Scientist: The target is a UPF0033 domain-containing protein from Sutterellaceae: MSETEARLHADQEISVDGKCPEPVLKSARALRGMQSGDILKVICLDPVSVHDLKAFSDQTGNALLAQETEEAAGAVHYIHWLRKR

The starting antibody Fv, numbered sequentially along its heavy (H:) and light (L:) chains, is: VH: QVQLVQSGAEVKKPGSSVKVSCKASGGTFSRYPFSWVRQAPGQGLEWMGGITPKFGTTNYAQKFQGRVTITADESTSTAYMELSSLRSEDTAVYYCARGPALDKRIINPIPGYFDIWGQGTTVTVSS VL: QSALTQPASVSASPGQSITISCTGTSSDIGGNNFVSWYQQHPGKAPKLLIFDVSKRPSGVSHRFSGSKSGNTASLTISGLQAEDEADYYCSSGVDINRFVFGTGTKVTVL

Predicted starting complex, target first:
Amino acid sequence: MSETEARLHADQEISVDGKCPEPVLKSARALRGMQSGDILKVICLDPVSVHDLKAFSDQTGNALLAQETEEAAGAVHYIHWLRKR
Amino acid sequence: QVQLVQSGAEVKKPGSSVKVSCKASGGTFSRYPFSWVRQAPGQGLEWMGGITPKFGTTNYAQKFQGRVTITADESTSTAYMELSSLRSEDTAVYYCARGPALDKRIINPIPGYFDIWGQGTTVTVSS
Amino acid sequence: QSALTQPASVSASPGQSITISCTGTSSDIGGNNFVSWYQQHPGKAPKLLIFDVSKRPSGVSHRFSGSKSGNTASLTISGLQAEDEADYYCSSGVDINRFVFGTGTKVTVL
Repeated sequence: MSETEARLHADQEISVDGKCPEPVLKSARALRGMQSGDILKVICLDPVSVHDLKAFSDQTGNALLAQETEEAAGAVHYIHWLRKR
Repeated sequence: QVQLVQSGAEVKKPGSSVKVSCKASGGTFSRYPFSWVRQAPGQGLEWMGGITPKFGTTNYAQKFQGRVTITADESTSTAYMELSSLRSEDTAVYYCARGPALDKRIINPIPGYFDIWGQGTTVTVSS
Repeated sequence: QSALTQPASVSASPGQSITISCTGTSSDIGGNNFVSWYQQHPGKAPKLLIFDVSKRPSGVSHRFSGSKSGNTASLTISGLQAEDEADYYCSSGVDINRFVFGTGTKVTVL
């Protein structure tokens, strides 16, 4: 369990296997179905998601609470924690 | 013992830039996030931004976005803060501060707390 | 982002206990536990007293304790001593771009 998972509890979690712009598009879609203050955990394969989700957060006002990596099943996953505005 | 030693006092004219250094001794530099906090005379503390040296990740307070640049040099264990387009309101003591050691997976943390502080660098902006 | 609200000053006699409040909103104090407290003597850098609401770093006296209720965090100094006379700041780490300090409290030992 990461330090982030010990502190934060996701209200919704999505996995995004596709490359840019798929991480942003699917995150935006998930957030539309959520209430203000809810936390979305986004698990991505694309390392470009680190930059793109930070830019998405800056542009939309959905707060970015943390970004981290995790190795699972021989692959690196990029994990983003967003709070719906 | 871990210490943060900052560069010396600076006197600057309006419109110029200042770059303050913060050398960390002891410990592994890249494992720790570093932040810059300023304090105008007689005023409180104000967070400016920070860096995670391992990944080169920087974050800036909205007030300073566009004027502040924070960098790190792992080979010298030194963090830097450069503030451009200086005004008299930028007269302050500038502190570097270190957060807790990061889990190797953390790319971009919430700034949680600062347990080690530099001695401060006085920057005076006057015409 | 507005600074967290603290009383401007608090005073008490040696041996007494004082409590310093730190009031914010649901987005900063109420919404997370990255609350810390710093002591600053004149001309010196701040020193961490409390992190994660209530935890003390090693070397910090057990006379300092922290708590949080709703949108208000509190620092309690028990057994007040002369060296406790200083400025005290609370803070909250809100998200990757926001770290907010309180307005500061001057503690005077009478």

Colleague: All structures and binding effects here are computed, and would need confirming by experiment.

Scientist: The first mutant swaps N to S at position H:59, G to K at L:31 and R to F at L:98. Should it be considered a gain-of-binding variant?

Colleague: No, it is predicted to lose binding. H:N59 hydrogen-bonds to target K54, while L:G31 and L:R98 only graze target R83 and A63. The mutant has no reliable pose, so its contacts are unknown. Serine may be too short to reach K54.

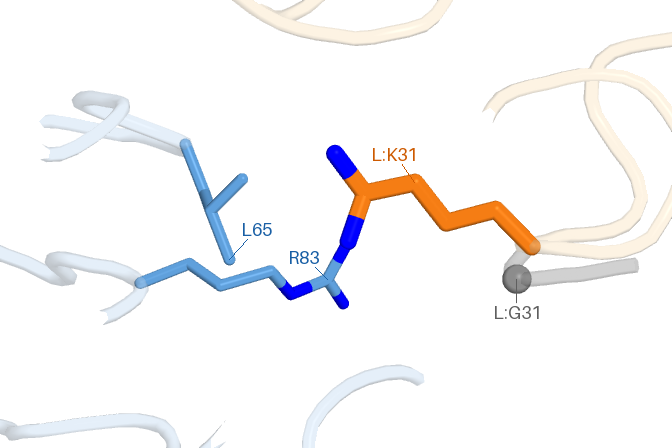
G to K at L:31 near target L65 and R83, with old side chains gray, new ones orange and target residues blue. Dashes in these pictures mark polar contacts in a single prediction; the text goes by what most predictions agree on, which may be fewer bonds.

Scientist: Would R to K at H:105, with D to N at L:95, leave binding unaffected?

Colleague: No, predicted binding drops. The lysine keeps the backbone pairing with target T69 but loses arginine's packing on S2, and L:95 rests on target A63 either way. Some contacts appear elsewhere, so the drop has no clear explanation.

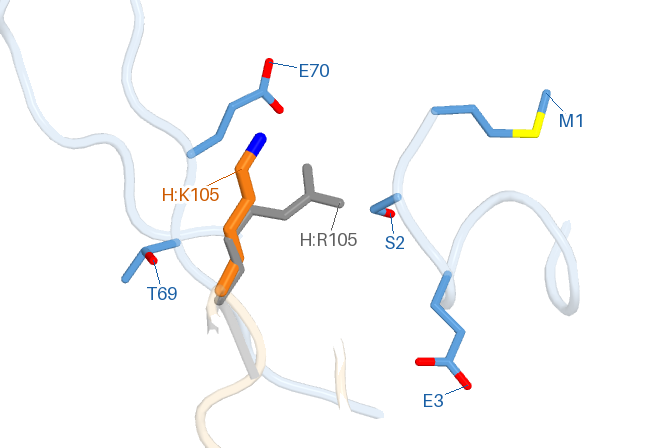
R to K at H:105, with target S2, T69 and E70.

Scientist: Is the mutant with I to L at H:110 and N to E at L:32 worse than the start?

Colleague: No, it's predicted to be better, and becomes the working design. H:L110, in CDR-H3, still packs on target L65 and adds a backbone hydrogen bond to it. Branching farther from the backbone may let leucine settle closer. L:E32 also begins to brush target R7 and H9, so either swap could contribute.

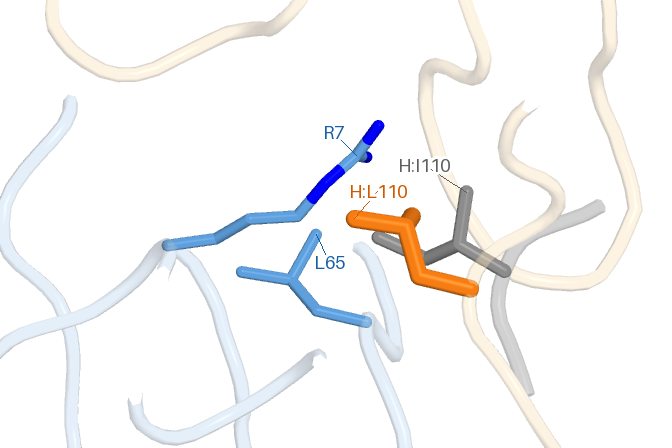
I to L at H:110, with target R7 and L65.

Scientist: Do L to S at H:102, D to S at H:103 and R to Q at H:105 bring a gain?

Colleague: Yes, a predicted gain, and all three carry forward. The contacts don't explain it: H:102 still has no stable partner, H:103 still skims target S2, and H:105 keeps its backbone pairing with target T69 while losing packing there. Perhaps small polar residues suit this stretch better than an unburied leucine and an aspartate near an acidic surface.

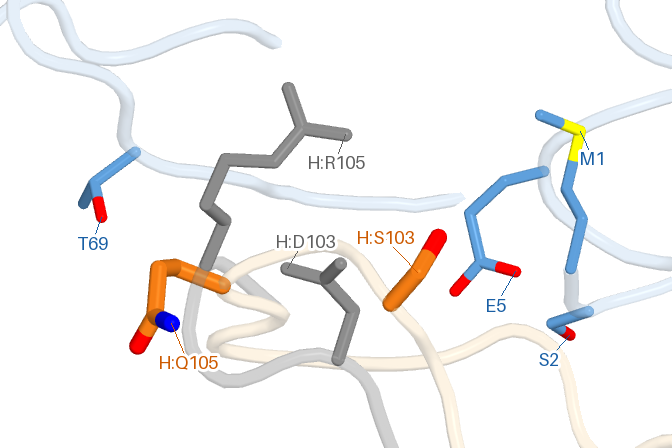
R to Q at H:105 and D to S at H:103, with target S2, E5 and T69.

Scientist: Is binding unaffected by A to T at H:101, K to R at H:104 and E back to N at L:32?

Colleague: No, it is expected to rise, making this the working design. H:K104 forms a salt bridge with target E68 and packs on E5. The arginine bridges E5, E68 and E70, hydrogen-bonds to S2 and packs on I79. Its broad guanidinium can serve several carboxylates, plausibly outweighing the nearby positive K41. H:S102 also gains a hydrogen bond to target E68, though H:L110 loses its backbone bond. H:T101 and L:N32 make only glancing contact, so arginine is the likeliest contributor, but it isn't isolated.

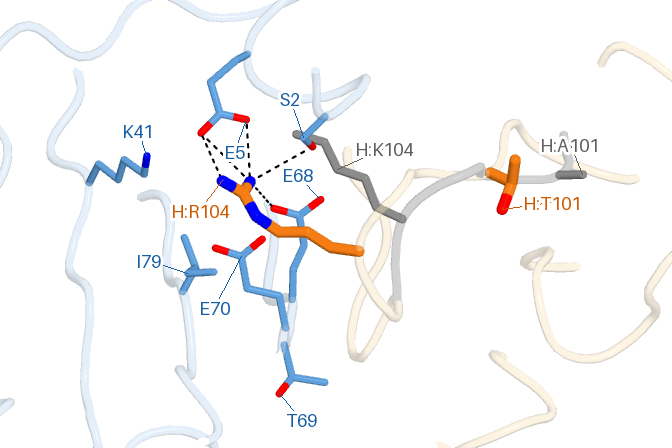
K to R at H:104 and A to T at H:101, with target E5, K41, E68 and E70.

Scientist: Is a mutant with Q to K at H:105, I to L at H:107 and L to N at H:110 worse than the working design?

Colleague: Yes, far worse in the predictions. H:105 and H:107 keep their backbone bonds but lose packing on target T69 and V50, respectively. H:L110 lies against target T4, R7, L8, L65 and A66, whereas asparagine only hydrogen-bonds to the L65 backbone. That probably compensates poorly for lost hydrophobic contact.

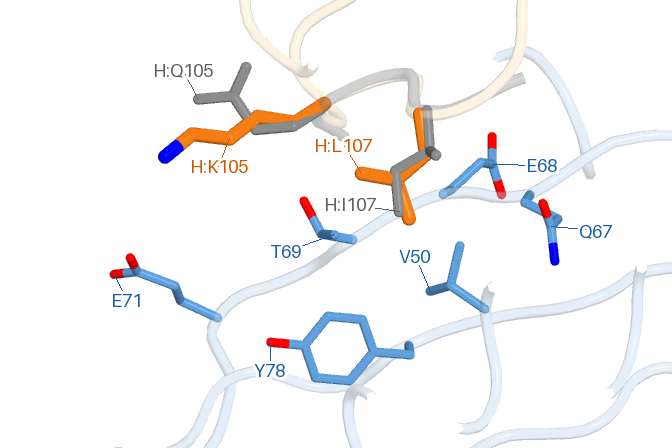
I to L at H:107 and Q to K at H:105, with target V50, Q67 and T69.

Scientist: In CDR-H2, do T to A at H:58 and N to L at H:59 gain binding?

Colleague: No, the predicted loss is large, with no dependable pose. H:T58 only grazes target K54, but H:N59 hydrogen-bonds to it. Leucine is similar in size to asparagine yet cannot accept that bond, which may be the problem.

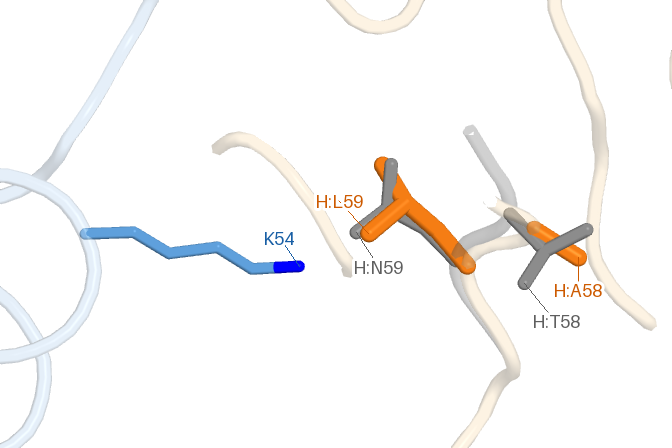
N to L at H:59 and T to A at H:58, laid onto the earlier design's pose by target K54.

Scientist: Would S to Q at H:102, L to F at H:110 and D to S at L:52 leave binding as it is?

Colleague: No, modelled binding falls sharply. H:102 trades its hydrogen bond to target E68 for packing on E3, and the phenylalanine retains only target L65 and A66. L:D52 forms a salt bridge with target R7, which neutral serine cannot replace. Any of these losses could matter.

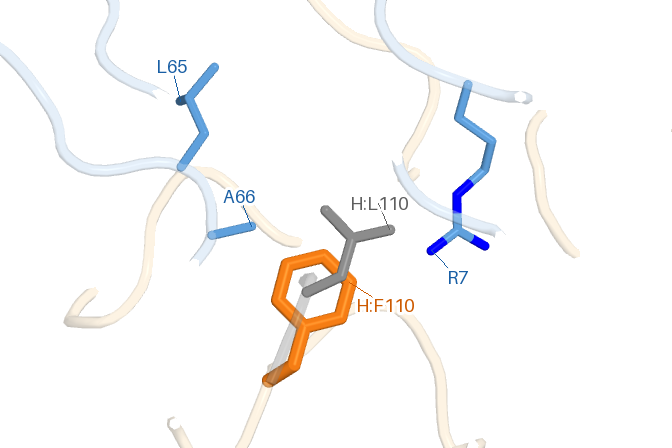
L to F at H:110, with the old binder laid onto the new pose, by target R7, L65 and A66.

Scientist: Is the mutant with N to T at H:59, R to D at H:104 and F to I at L:34 a worse binder?

Colleague: Yes, much worse, as computed. None of the new residues holds a stable contact. The hydrogen bond to target K54, the arginine's salt bridges and L:F34's packing on target L8 all disappear. The target's glutamates would presumably repel an aspartate at H:104.

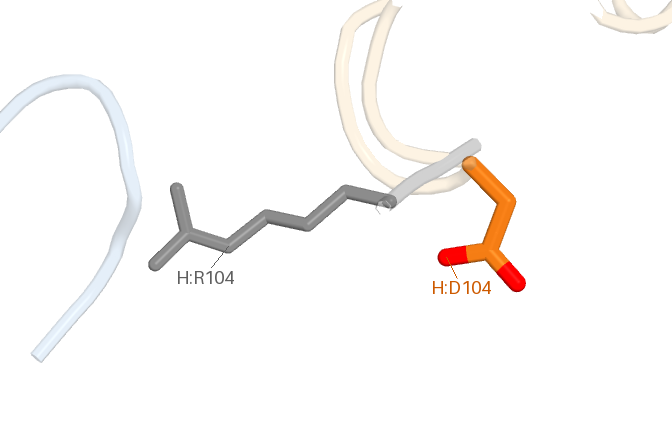
R to D at H:104, with the old binder laid onto the new pose and no target residue close enough to draw.

Scientist: Should S to T at H:102, N to H at H:108 and N to G at L:32 count as a gain?

Colleague: No, as a predicted loss. Threonine's hydroxyl preserves the bond to target E68, and L:32 gives up only a faint touch on target R83. H:H108 keeps the backbone pairing with target Q67 and reaches K54, but loses asparagine's additional hydrogen bond to Q67. Nearby H:L110 also loses packing, so the ring may shift the loop.

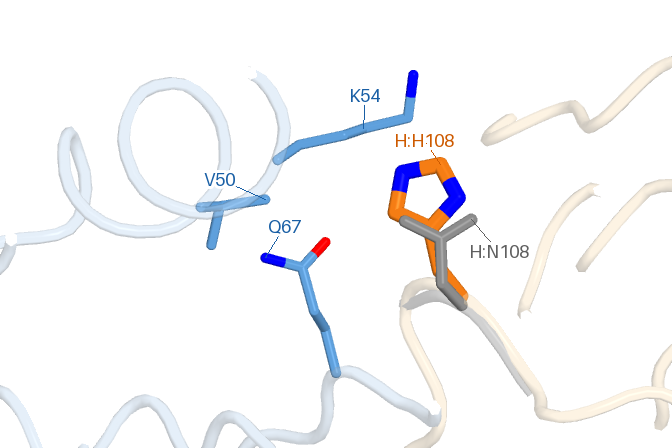
N to H at H:108, with target V50, K54 and Q67.

Scientist: Is binding indifferent to L to F at H:110 paired with D to E at L:52?

Colleague: No, it is predicted to drop steeply, even though L:E52 keeps the salt bridge to target R7. H:F110 touches target L8 and L65 but loses T4, R7 and A66, and neighboring H:P111 lets go of R7 and L65. I suspect the rigid ring fits poorly, although the longer acid could also disturb things.

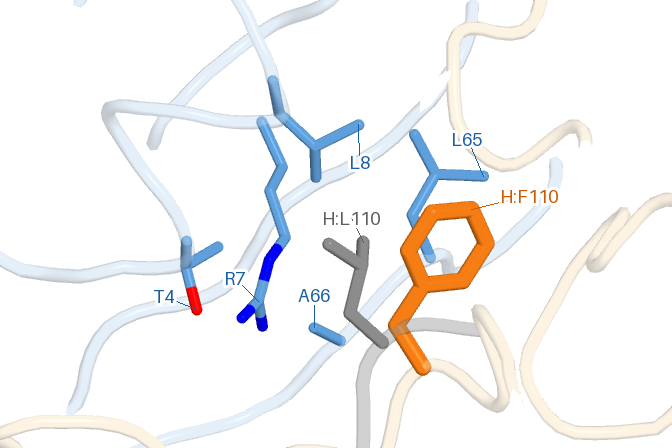
L to F at H:110, with target T4, R7, L8, L65 and A66.

Scientist: Do P to A at H:100, F to Q at L:34 and D to Y at L:95 make a worse binder?

Colleague: Yes, far worse by prediction, and no trustworthy pose emerges. H:P100 packs on target E3 and L:F34 on L8, while L:D95 skims A63 through L65. The swaps may loosen CDR-H3, remove a hydrophobic contact or crowd that strand.

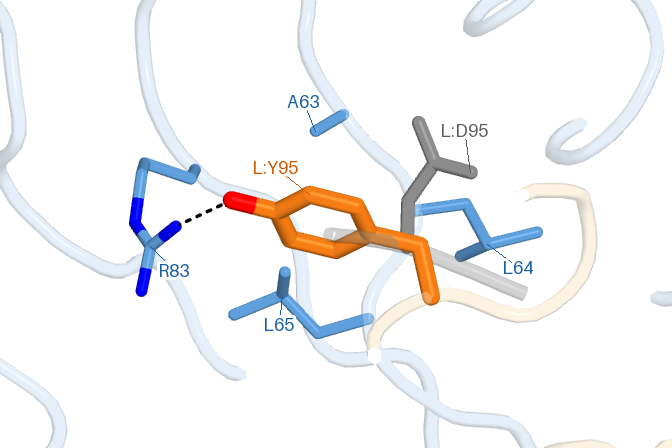
D to Y at L:95, with target A63, L64, L65 and R83.

Scientist: Is there a gain from S to A at H:103, Y to D at H:113 and I to E at L:96?

Colleague: No, predicted binding declines despite new salt bridges from H:D113 to target R7 and L:E96 to K54. The tyrosine's hydrogen bond to target E3 and packing on R7 are gone. L:E96 keeps the backbone bond to target L64, but loses isoleucine's packing on L65 and sits near negative D58. H:103 loses only slight contact. Exposed charge pairs may not repay the lost packing.

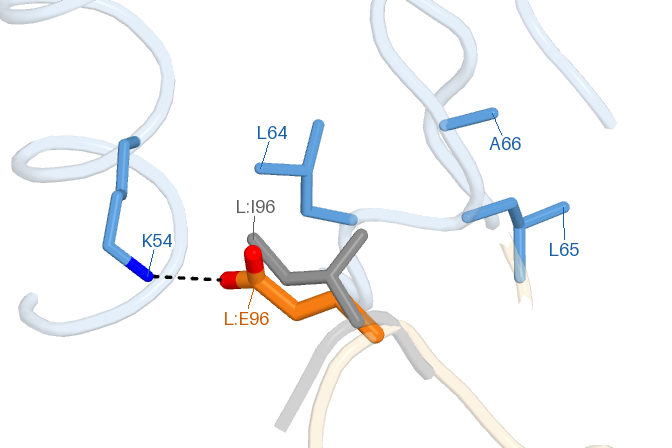
I to E at L:96, with target K54, L64 and L65.

Scientist: Would N to W at H:59, R to Y at H:104 and I to H at H:106 leave binding unchanged?

Colleague: No, the computed drop is large, and the pose is unresolved. H:I106 only brushes target Q67, so I suspect the others: tryptophan lacks asparagine's acceptor for target K54, and tyrosine has no positive charge for the glutamates.

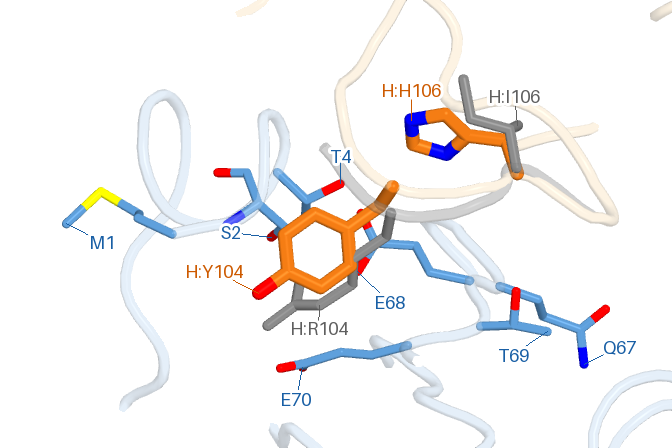
R to Y at H:104 and I to H at H:106, with target Q67, E68 and E70.

Scientist: Is the mutant with S to H at H:102, R to S at H:104 and L to F at H:110 worse?

Colleague: Yes, it's expected to be much worse. H:H102 leaves target E68 for E3. H:S104 hydrogen-bonds to E68 but cannot form salt bridges, and H:F110 retains only target L65. Phenylalanine again covers less of the site than leucine, though the blame can't be divided.

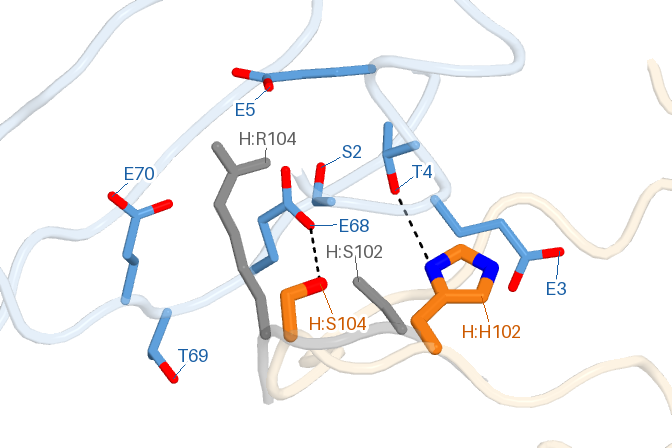
R to S at H:104 and S to H at H:102, with target E3, E5, E68 and E70.

Scientist: Do F to Y at H:55, F to Y at L:34 and I to L at L:96 gain binding?

Colleague: No, they bring a large predicted loss and no credible pose. The original residues pack, in order, on target T69, on L8, and on K54, L64 and L65. Added hydroxyls or altered branching might spoil close fits, but the cause remains unclear.

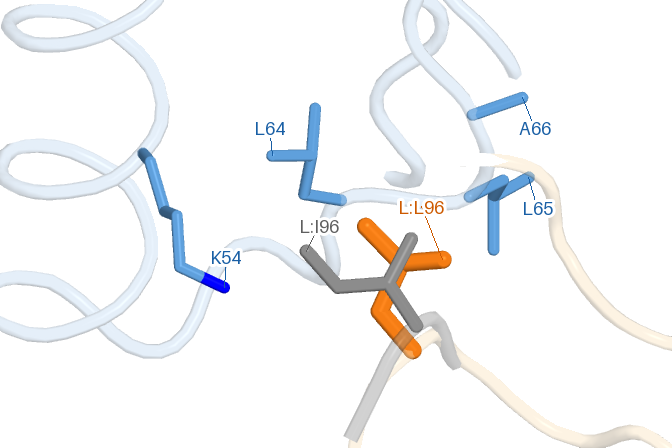
I to L at L:96, with target K54, L64 and L65.

Scientist: Is it true that R to K at H:104, Q to K at H:105 and N to H at L:32 would leave binding unaffected?

Colleague: No, predicted binding falls a long way. H:K104 bridges only target E70, losing E5 and E68. H:K105 keeps its backbone bond to target T69 without the packing, while L:H32 picks up target L8. This suggests that arginine's shape matters at H:104, as well as its charge.

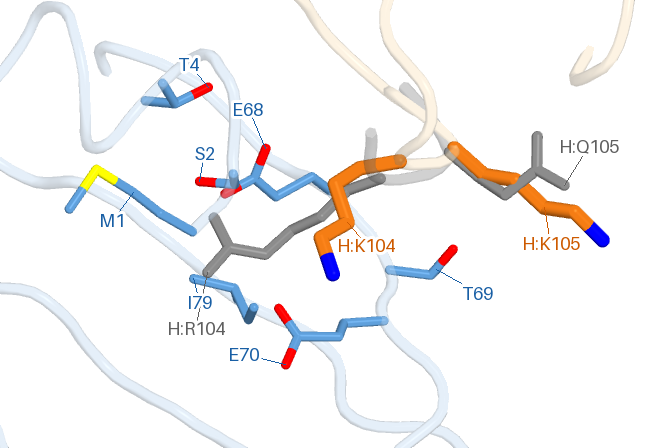
R to K at H:104 and Q to K at H:105, with target S2, E68, T69 and E70.

Scientist: Are I to F at H:107, P to E at H:111 and D to R at L:95 worse than the working design?

Colleague: Yes, far worse as modelled, with no convincing placement. H:I107 nestles against target V50 and Q67 through T69, where a ring may not fit. H:P111 packs on target L65 and bonds to R7 through its backbone, and glutamate would relax that proline's constraint. L:95 makes little contact but reverses charge. Any could be responsible.

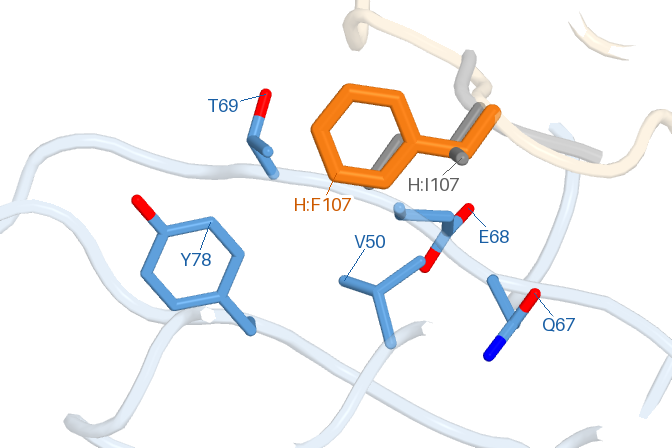
I to F at H:107, with target V50, Q67, T69 and Y78.

Scientist: Which design comes out best overall?

Colleague: The working design from the fifth mutant, predicted to bind far better than the start, with a confidently modelled interface. Its changes all lie in CDR-H3: H:T101, H:S102, H:S103, H:R104, H:Q105 and H:L110.

Its sequence is: VH: QVQLVQSGAEVKKPGSSVKVSCKASGGTFSRYPFSWVRQAPGQGLEWMGGITPKFGTTNYAQKFQGRVTITADESTSTAYMELSSLRSEDTAVYYCARGPTSSRQIINPLPGYFDIWGQGTTVTVSS VL: QSALTQPASVSASPGQSITISCTGTSSDIGGNNFVSWYQQHPGKAPKLLIFDVSKRPSGVSHRFSGSKSGNTASLTISGLQAEDEADYYCSSGVDINRFVFGTGTKVTVL

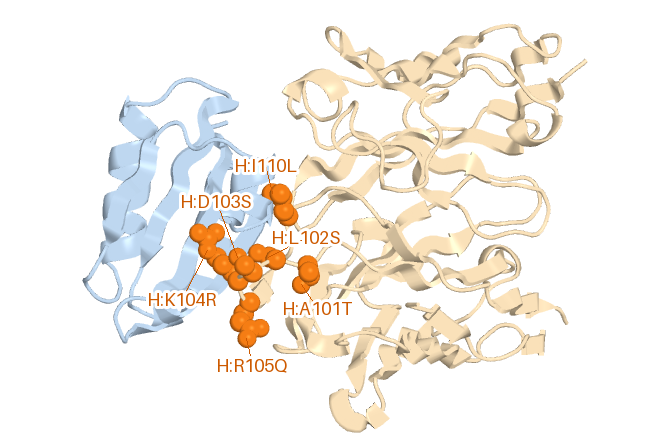
The whole final complex, with the target pale blue, the binder pale orange and side chains that differ from the start as orange spheres.

Scientist: What does this target want from a binder?

Colleague: The predictions favor backbone pairing along its strands, with H:Q105 on target T69, H:I107 and H:N108 on Q67, and L:I96 on L64. They favor arginine at H:104 for the E5, E68 and E70 cluster, and aliphatic side chains at H:107, H:110 and L:96, with H:F55 and L:F34 adding aromatic packing. Polar support comes from H:N59 to target K54, a small hydroxyl at H:102 to E68, and L:D52 to R7, while H:P100, H:P111 and H:Y113 hold the target's first helix.

Since swaps always come in groups, single-position lessons are inferences. Still, the predictions argue against replacing H:R104 or H:N59, putting phenylalanine or asparagine at H:110, and trading close packing for new charges.